Reading a nanobody interface on a transposase-like protein, one change at a time

The target was a transposase-like protein from Lactobacillales, possibly a single domain of it, and the binder was a nanobody. Residues were numbered straight along each chain, not by an antibody scheme.

Target sequence: MTMQKHSSELNYARSSVYSLRYHLILVTKYRRDVLIGDIKTELEELLKSMTEQFSGKIIEINIMPDHVHMLIDASPKHSISSMMKGYKGVSARMLFMHHPEIKEKLCGGHLWQPSYFACTVSERSEDMIREYIIKQKKSKGKI

Starting nanobody: DVQLQASGGGSVQAGGSLRLSCVASQNGVLKFNAGWYRQVPGSQRERVALIRYTSTSYAGSVEGRFTISRDNAKNSIYLQMNNLKPEDSAVYYCRAEFWGEYWGQGTQVTVSS

Co-folded model of the target and the binder:
């Protein structure tokens, strides 16, 4: 059982310890302003539920009318590409079904741009990690 | 693996009531698009009631007698069936759509005169 801490959060599983945080951005097709009102409310719940099914948690989310900006705490069991495919596919299917007025702005049946942004987020800098690795080599290479 | 488990069927006299339950093995599965279907041997499975994120709908033959509901904390949906008629006799299945399509095993409802 793993307890997540705020500022240097680690996840503890039976055979692993990890901190996998991703900064993810989805943009609506043609940047249409459709993510408002009841659509926005359902989308937030969909994304939260999807993230939990991927064994992760949304840390922060901001849904603007034409894009979603989120920081997630992810599991190593699921790739970014599979999570993004799920986020896009499930949310589009449910939102078009429940809010058919979206089709007035998006008649082609696509809610999202095909592309996405994803970046890892860490408290540790690349330089800190490089220095640690270099120190391990020097310790073993003495002689 | 997502599994749905339906229960609460049984035998009842016409005019009686039953409450069906369906529980999902994972969170979120019943939250957005779920429902109840029924099937009489030799017939196609037919929609009885749907519950979406914020709305419900019913087949005309059950409207006013049946009520679908959801308890997200228990990962469950329910079908309250009142004023039951012999033609309501069937196997009742719960269904959900989320990542994929999921069906329960079914629960038998038998209404006698």
């Amino acid at each position: 059982m793993t307890m997540q801490k705020h500022s240097s959060e680690l996840n503890y599983a039976r055979s692993s310890v990890y901190s996998l945080r991703y900064h993810l951005i989805l943009v609506t097709k043609y940047r249409r302003d459709v993510l408002i009102g009841d659509i926005k409310t359902e989308l937030e719940e969909l994304l939260k539920s999807m993230t939990e099914q991927f064994s992760g948690k949304i840390i922060e989310i901001n849904i603007m009318p034409d894009h979603v900006h989120m920081l997630i705490d992810a599991s190593p069991k699921h790739s970014i590409s599979s999570m993004m495919k799920g986020y896009k596919g499930v949310s589009a299917r449910m939102l078009f079904m429940h809010h058919p007025e979206i089709k007035e702005k998006l008649c082609g049946g696509h809610l999202w741009q095909p592309s996405y942004f994803a970046c890892t987020v860490s408290e540790r800098s690349e330089d800190m990690i490089r220095e640690y690795i270099i120190k391990q080599k020097k310790s073993k290479g003495k002689i | 693996d997502v599994q749905l488990q339906a229960s609460g069927g049984g035998s009842v006299q016409a005019g009686g009531s039953l409450r069906l339950s369906c529980v999902a093995s994972q969170n979120g599965v019943l939250k957005f698009n779920a429902g109840w279907y029924r099937q009489v041997p030799g017939s196609q499975r037919e929609r009885v009631a749907l519950i979406r994120y914020t709305s419900t709908s019913y087949a005309g033959s059950v409207e006013g007698r049946f009520t679908i509901s959801r308890d997200n904390a228990k990962n469950s949906i329910y079908l309250q069936m009142n004023n039951l008629k012999p033609e309501d006799s069937a196997v009742y299945y719960c269904r959900a759509e989320f990542w994929g399509e999921y069906w329960g095993q079914g629960t038998q409802v038998t209404v006698s005169s």

The nanobody sat on a helical face of the target. That face had an acidic side with E42, E45 and E52, a greasy stretch with L46, M50, F54, V90, M94 and M97, and R93 and H98 as possible polar partners.

In the starting design, CDR1 placed F32 against E42, E45, L46, S49 and M94, with its backbone hydrogen-bonded to H98. Nearby, K31 formed a salt bridge with E45, Q26 a hydrogen bond with Q53, and N33 rested on M94 and M97. From CDR2, R52 covered M97 and H98 while Y53 lay against E42 and E45. In CDR3, E97 paired with R93, and F98 and W99 filled the greasy stretch.

Everything here, structures and outcomes alike, was computed; nothing has been tested at the bench. Each variant was compared with the reference, meaning the best design so far, and replaced it only if its predicted binding was better.

We began in CDR3 with W99Q. This variant was predicted to bind much more weakly, so the starting design remained the reference. W99 had been lying on the target's M50, G86 and V90, with its backbone hydrogen-bonded to R93. With Q99, the model found no placement it could trust. A likely reason is that a polar amide suits this greasy patch poorly.

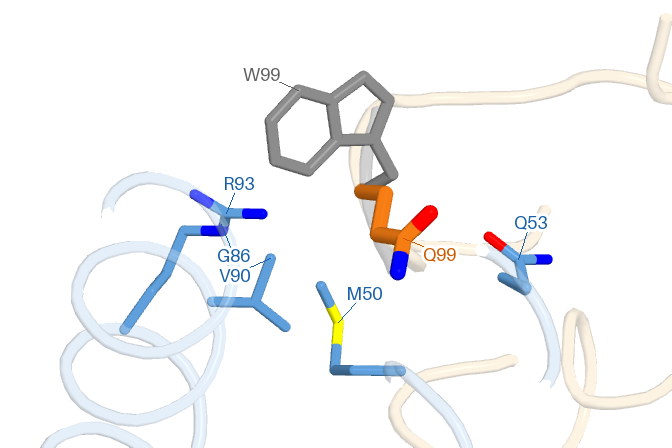
Close-up of W99Q laid onto the earlier design's pose, with the old side chain in gray, the new one in orange and target residues M50, Q53, G86, V90 and R93 in blue. Here and below, any dashes link polar atoms that lie close in one sampled model; the discussion ignores those that don't recur across predictions.

Next door, the change was F98Y. It was predicted to be very harmful, and the reference stayed put. F98 touched the target's S49, M50, Q53 and V90, and its backbone bonded to R93. Y98 keeps the ring and adds only a hydroxyl, yet the modelled complex lost its definite pose. Perhaps that extra polar group was unwelcome beside M50 and V90.

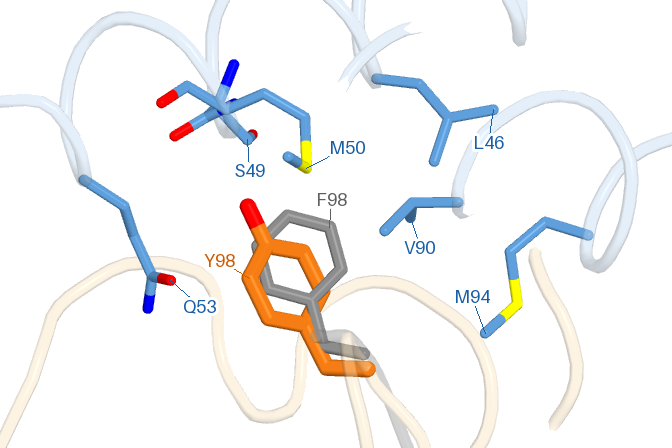
Close-up of F98Y laid onto the earlier design's pose, near target residues L46, S49, M50, Q53, V90 and M94.

In CDR1, we looked at F32M. Predicted binding became much weaker, and the variant was dropped. F32 had reached E42, E45, L46, S49 and M94 on the target, besides its backbone bond to H98. M32 is greasy too, but it gave no dependable pose, which suggests that the flat aromatic ring mattered as well as the greasiness.

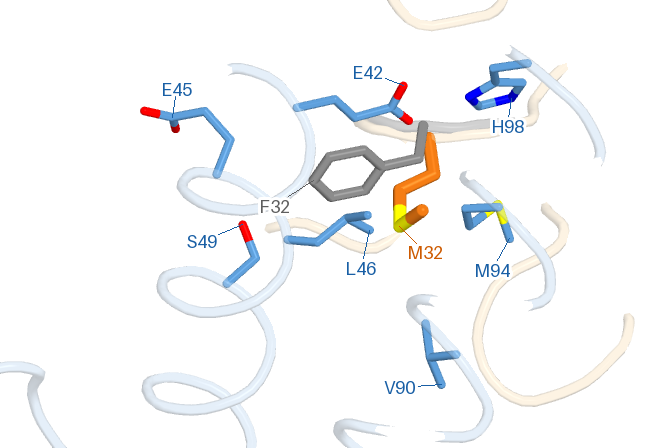
Close-up of F32M laid onto the earlier design's pose, near target residues E42, E45, L46, S49, M94 and H98.

One variant joined three changes, Y53R + E97V + F98L. It was predicted to bind far more weakly than the reference, which was kept. Y53 had rested on E42 and E45, E97 had paired with R93 and touched M94, and F98 had filled its greasy spot. None of the replacements could be placed reliably. Losing the negative charge opposite R93 may have hurt, but the three changes came together and blame can't be divided.

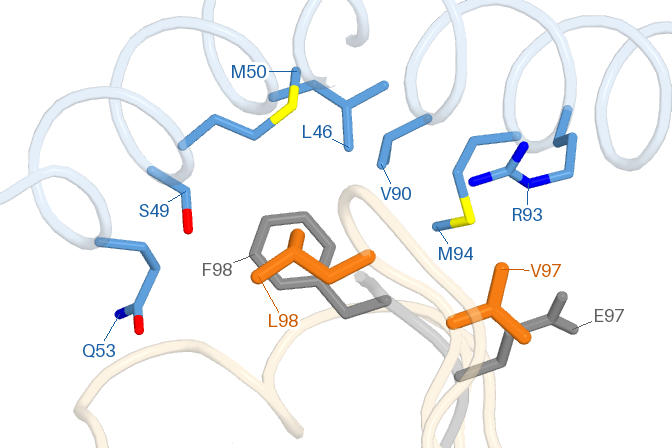
Close-up of E97V and F98L, near target residues L46, S49, M50, Q53, V90, R93 and M94.

Back at the CDR1 phenylalanine, the change was F32L. This too was predicted to be very harmful, and it was not carried forward. L32 is greasy but has no ring, and again no trustworthy pose emerged against E42, E45, L46, S49 and M94. The result fits the same inference as F32M: an aromatic side chain was favored here.

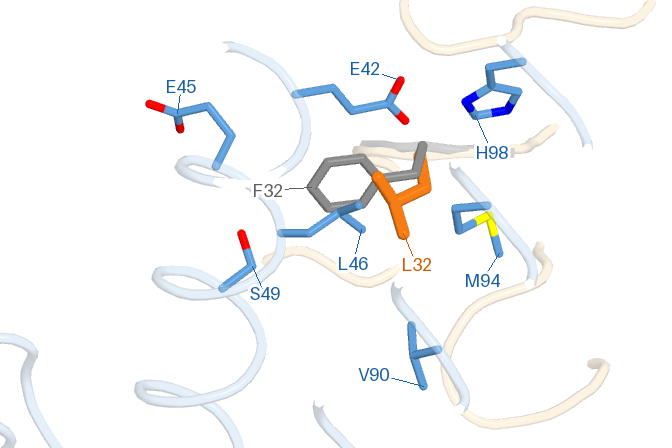
Close-up of F32L laid onto the earlier design's pose, near target residues E42, E45, L46, S49, M94 and H98.

In CDR2, the variant was R52K. It was predicted to bind much more weakly, leaving the reference unchanged. R52 had lain over the target's M97 and H98. K52 keeps the positive charge, yet the pose became uncertain. Charge alone was apparently not enough; arginine's broader, flatter end group may have covered those residues better.

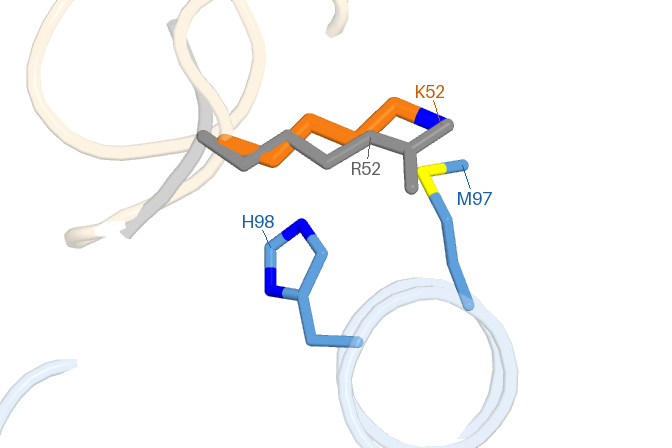
Close-up of R52K laid onto the earlier design's pose, near target residues M97 and H98.

At the edge of CDR1 came N27Y. The prediction was weaker binding, a plain loss though not among the largest, and the reference held. N27 had made only slight contact with Q53, so little was there to lose. Y27 had no reliable pose; its bulk may have been hard to fit, but the contacts don't settle the matter.

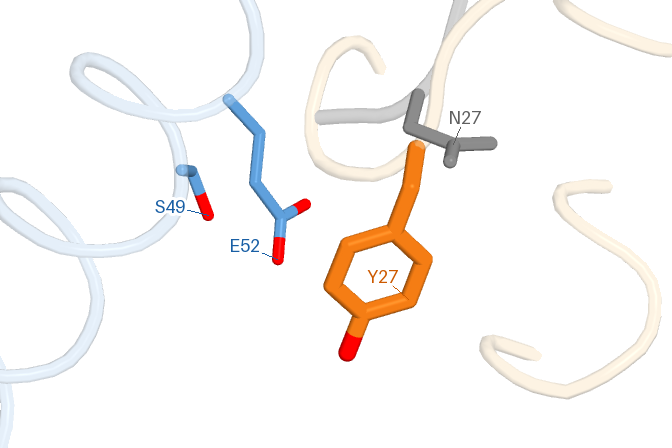
Close-up of N27Y, near target residues S49 and E52.

We returned to CDR2 with R52W. Predicted binding fell sharply, and the variant was set aside. W52 offers a large flat surface for M97 and H98 but no positive charge, and the model was left without a firm placement. Read alongside R52K, this suggests that both arginine's shape and its charge were useful.

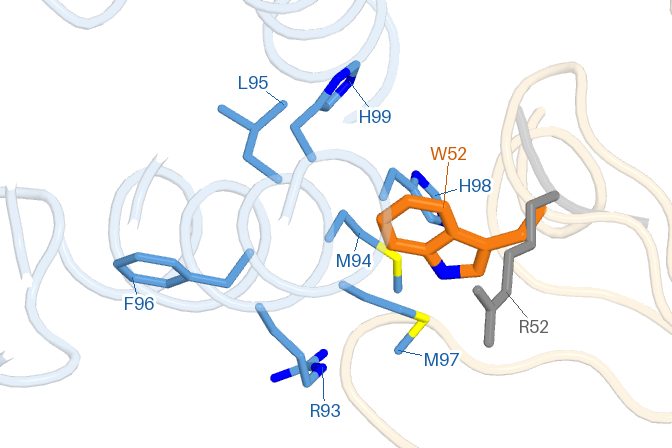
Close-up of R52W laid onto the earlier design's pose, near target residues R93, M94, M97 and H98.

The next change was N33D. It was predicted to be very harmful, so the reference did not move. N33 had rested on the target's M94 and M97. D33 is nearly the same size but negatively charged, and a charge next to two methionines is a plausible reason why the pose could no longer be pinned down.

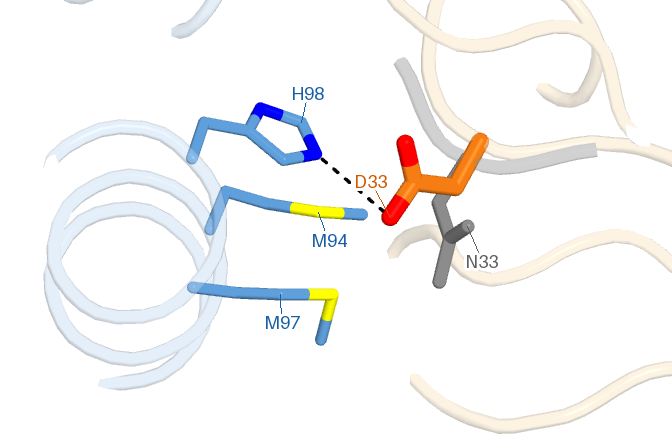
Close-up of N33D, near target residues M94, M97 and H98.

Then came G28N, also in CDR1. This variant was predicted to bind more tightly, and it became the new reference. G28 had only grazed S49. N28 rested on S49 and hydrogen-bonded to both S49 and E52, while K31 gained a bond to S49 and N27 a backbone bond to Q53. Q26 lost its own bond to Q53. The likely benefit was a polar side chain where glycine had none.

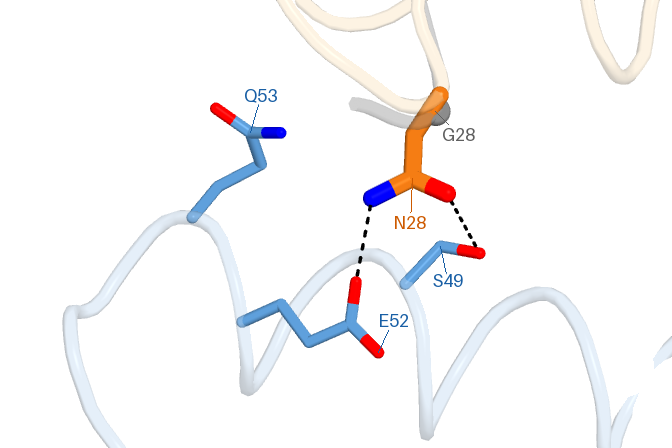
Close-up of G28N, near target residues S49, E52 and Q53.

On that background we examined V29I + T54R + S55R. Together they were predicted to be helpful, and all three were carried forward. R54 formed a salt bridge with E45, where T54 had touched nothing steadily. K31 gave up its salt bridge to E45, while Y53 gained a hydrogen bond to E45 and contact with H98. I29 only brushed Q53, and R55 had no steady contact. Added positive charge near an acidic patch is a reasonable explanation, but no single change can claim the gain.

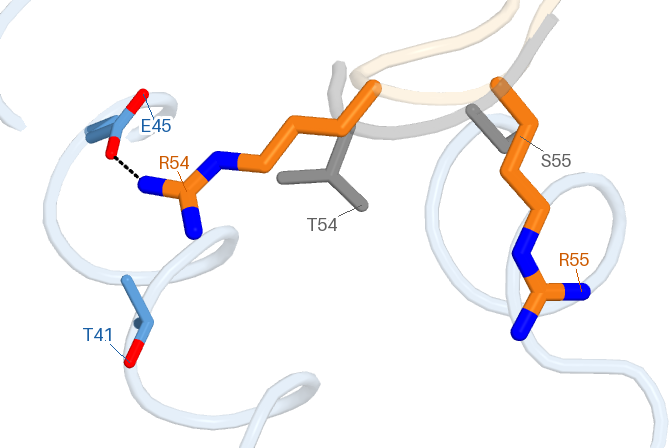
Close-up of T54R and S55R, near target residues T41 and E45.

With the new reference in hand, N33D was examined again. It was predicted to bind more weakly, and the reference was retained. This time there was a pose to read. D33 hydrogen-bonded to H98, but N33's contact with M94 went, as did the backbone bonds from F32 to H98 and from W99 to R93, and R52's contact with M97. One new polar bond apparently did not repay those losses.

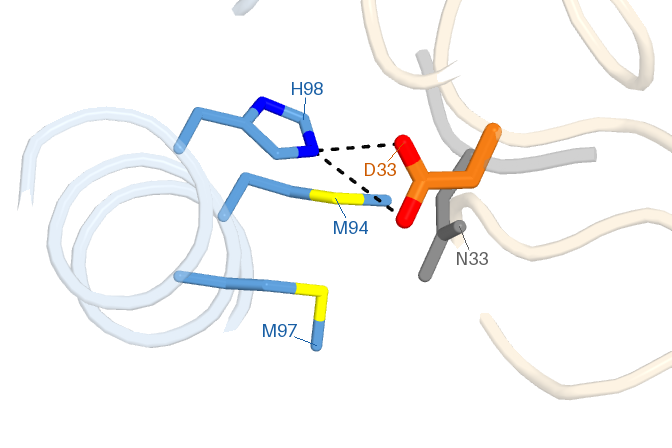
Close-up of N33D in the updated design, near target residues M94, M97 and H98.

A triple variant followed, N28G + R54T + E97V. Predicted binding was much weaker, and none of the changes was kept. The whole pose shifted. G28 lost the bonds to S49 and E52, T54 lost the salt bridge to E45, and V97 lost the one to R93, ending up just within reach of F117. Removing this much polar and charged pairing plausibly loosened the grip, though the separate contributions stay unknown.

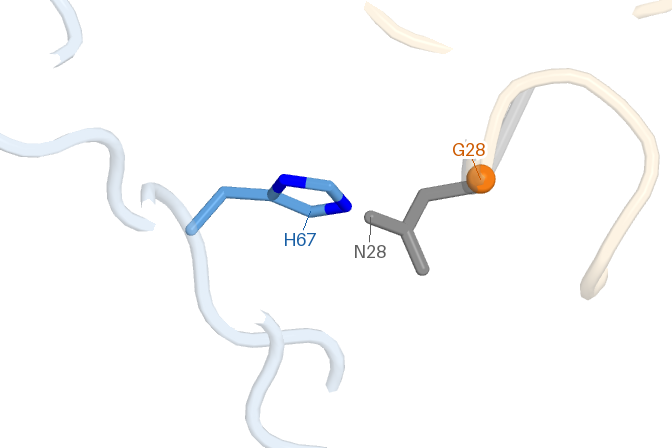
Close-up of N28G, with the old binder laid onto the new pose, near target residue H67.

Another combination was F32Y + R52G + E97D. It was predicted to be very harmful, and the reference stood. No replacement had a settled pose. G52 has no side chain to cover M97 and H98, and D97 is a shorter acid than the glutamate that paired with R93. Either could have contributed, as could the hydroxyl on Y32; the variant cannot tell them apart.

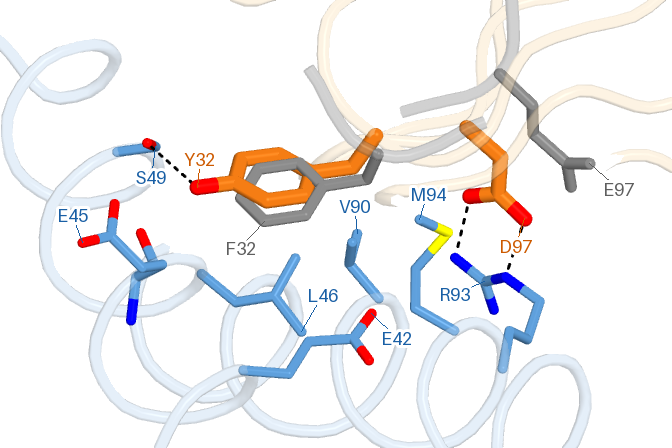
Close-up of F32Y and E97D, near target residues E42, E45, L46, S49, V90, R93 and M94.

In CDR3, the change was F98E. Predicted binding dropped heavily, and the variant was not adopted. F98 was resting on S49, M50 and V90 in this reference. E98 would put a negative charge there, and no clear pose survived. A charged group beside M50 and V90 is a likely mismatch.

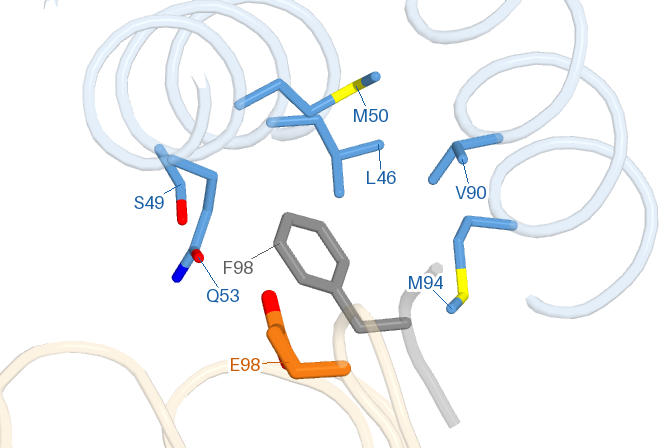
Close-up of F98E, near target residues L46, S49, M50, Q53, V90 and M94.

We then combined I29V + F32N + Y53R. The variant was predicted to bind much more weakly, so the reference was unchanged. I29 had contributed little, but F32 and Y53 both sat against E42 and E45, and Y53 also bonded to E45. With N32 and R53 the pose was lost. Two aromatic side chains disappeared at once, a plausible cause that this combination cannot divide between them.

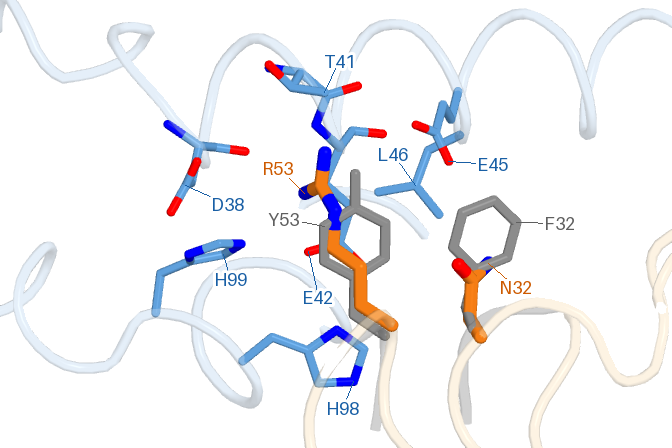
Close-up of F32N and Y53R laid onto the earlier design's pose, near target residues E42, E45, L46 and H98.

Position 99 came up again, now as W99M. This was predicted to be helpful, and M99 entered the reference. M99 kept W99's contacts with M50, Q53, F54 and V90 but gave up G86, and the backbone bonds from positions 98 and 99 to R93 were gone. The contact list therefore does not explain the gain. A flexible, greasy side chain does at least suit this surface.

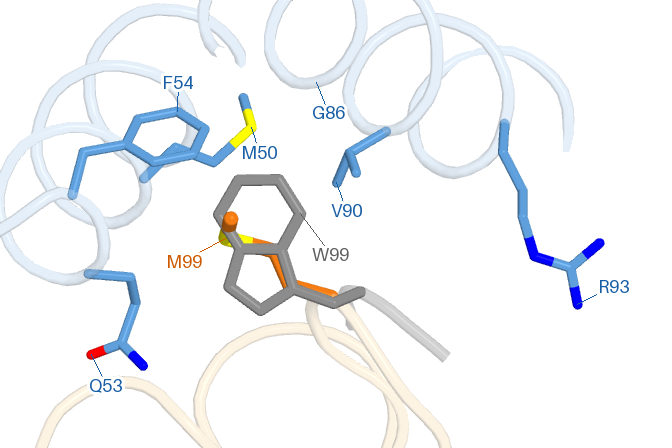
Close-up of W99M, near target residues M50, Q53, F54, G86, V90 and R93.

We also examined F32P + R52S + Y53F. It was predicted to bind far more weakly, and the reference was kept. P32 touched only L46, S52 held on to H98 but not M97, and F53 lost the hydrogen bond to E45. R55 gained a salt bridge with E42, yet Q26 lost its bond to Q53 and N28 its bond to S49. The shrunken contact at position 32 is a likely contributor, among others.

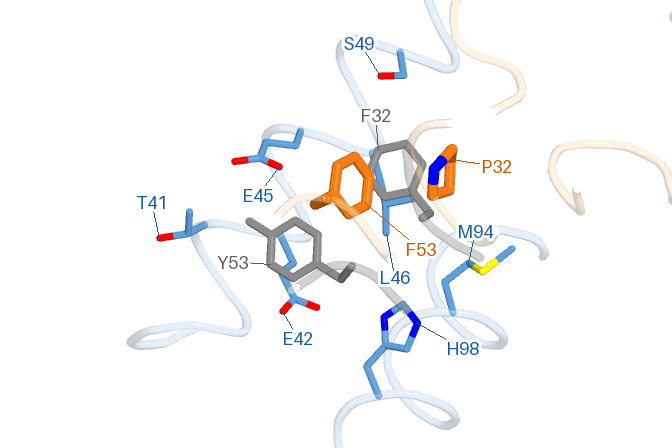
Close-up of F32P and Y53F, near target residues E42, E45, L46, S49, M94 and H98.

The overall best was therefore the W99M variant, which also carried G28N, V29I, T54R and S55R. It was predicted to bind far more tightly than the starting design, with a confident modelled interface.

Final nanobody: DVQLQASGGGSVQAGGSLRLSCVASQNNILKFNAGWYRQVPGSQRERVALIRYRRTSYAGSVEGRFTISRDNAKNSIYLQMNNLKPEDSAVYYCRAEFMGEYWGQGTQVTVSS

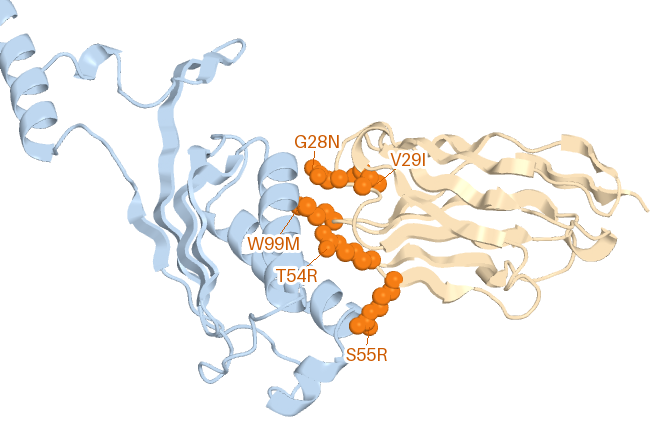
The whole final complex, with the target in pale blue, the binder in pale orange and the side chains that differ from the start shown as orange spheres.

So what does this target want from a binder? The predictions favor a greasy core framed by well-placed polar and charged groups. At position 32 they favor phenylalanine, against E42, E45, L46 and S49: methionine and leucine each failed alone, while tyrosine, asparagine and proline failed only in company. At 98 they again favor phenylalanine; an added hydroxyl or a negative charge was predicted to be very harmful. At 99, beside M50, F54 and V90, they favor greasy methionine over tryptophan, and glutamine did badly in the starting design.

Around that core, position 52 favors arginine over M97 and H98, since neither lysine nor tryptophan could stand in. Position 33 favors neutral asparagine over aspartate, and 28 favors asparagine, which can bond to S49 and E52. An arginine at 54 looks useful opposite E45, although it arrived with two other changes. Keeping E97 opposite R93 and Y53 beside E42 and E45 seems prudent, but those positions were changed only in combinations, so that advice is more tentative. The things to avoid are polar or charged groups pushed against the methionines and V90, and the loss of the ring at position 32.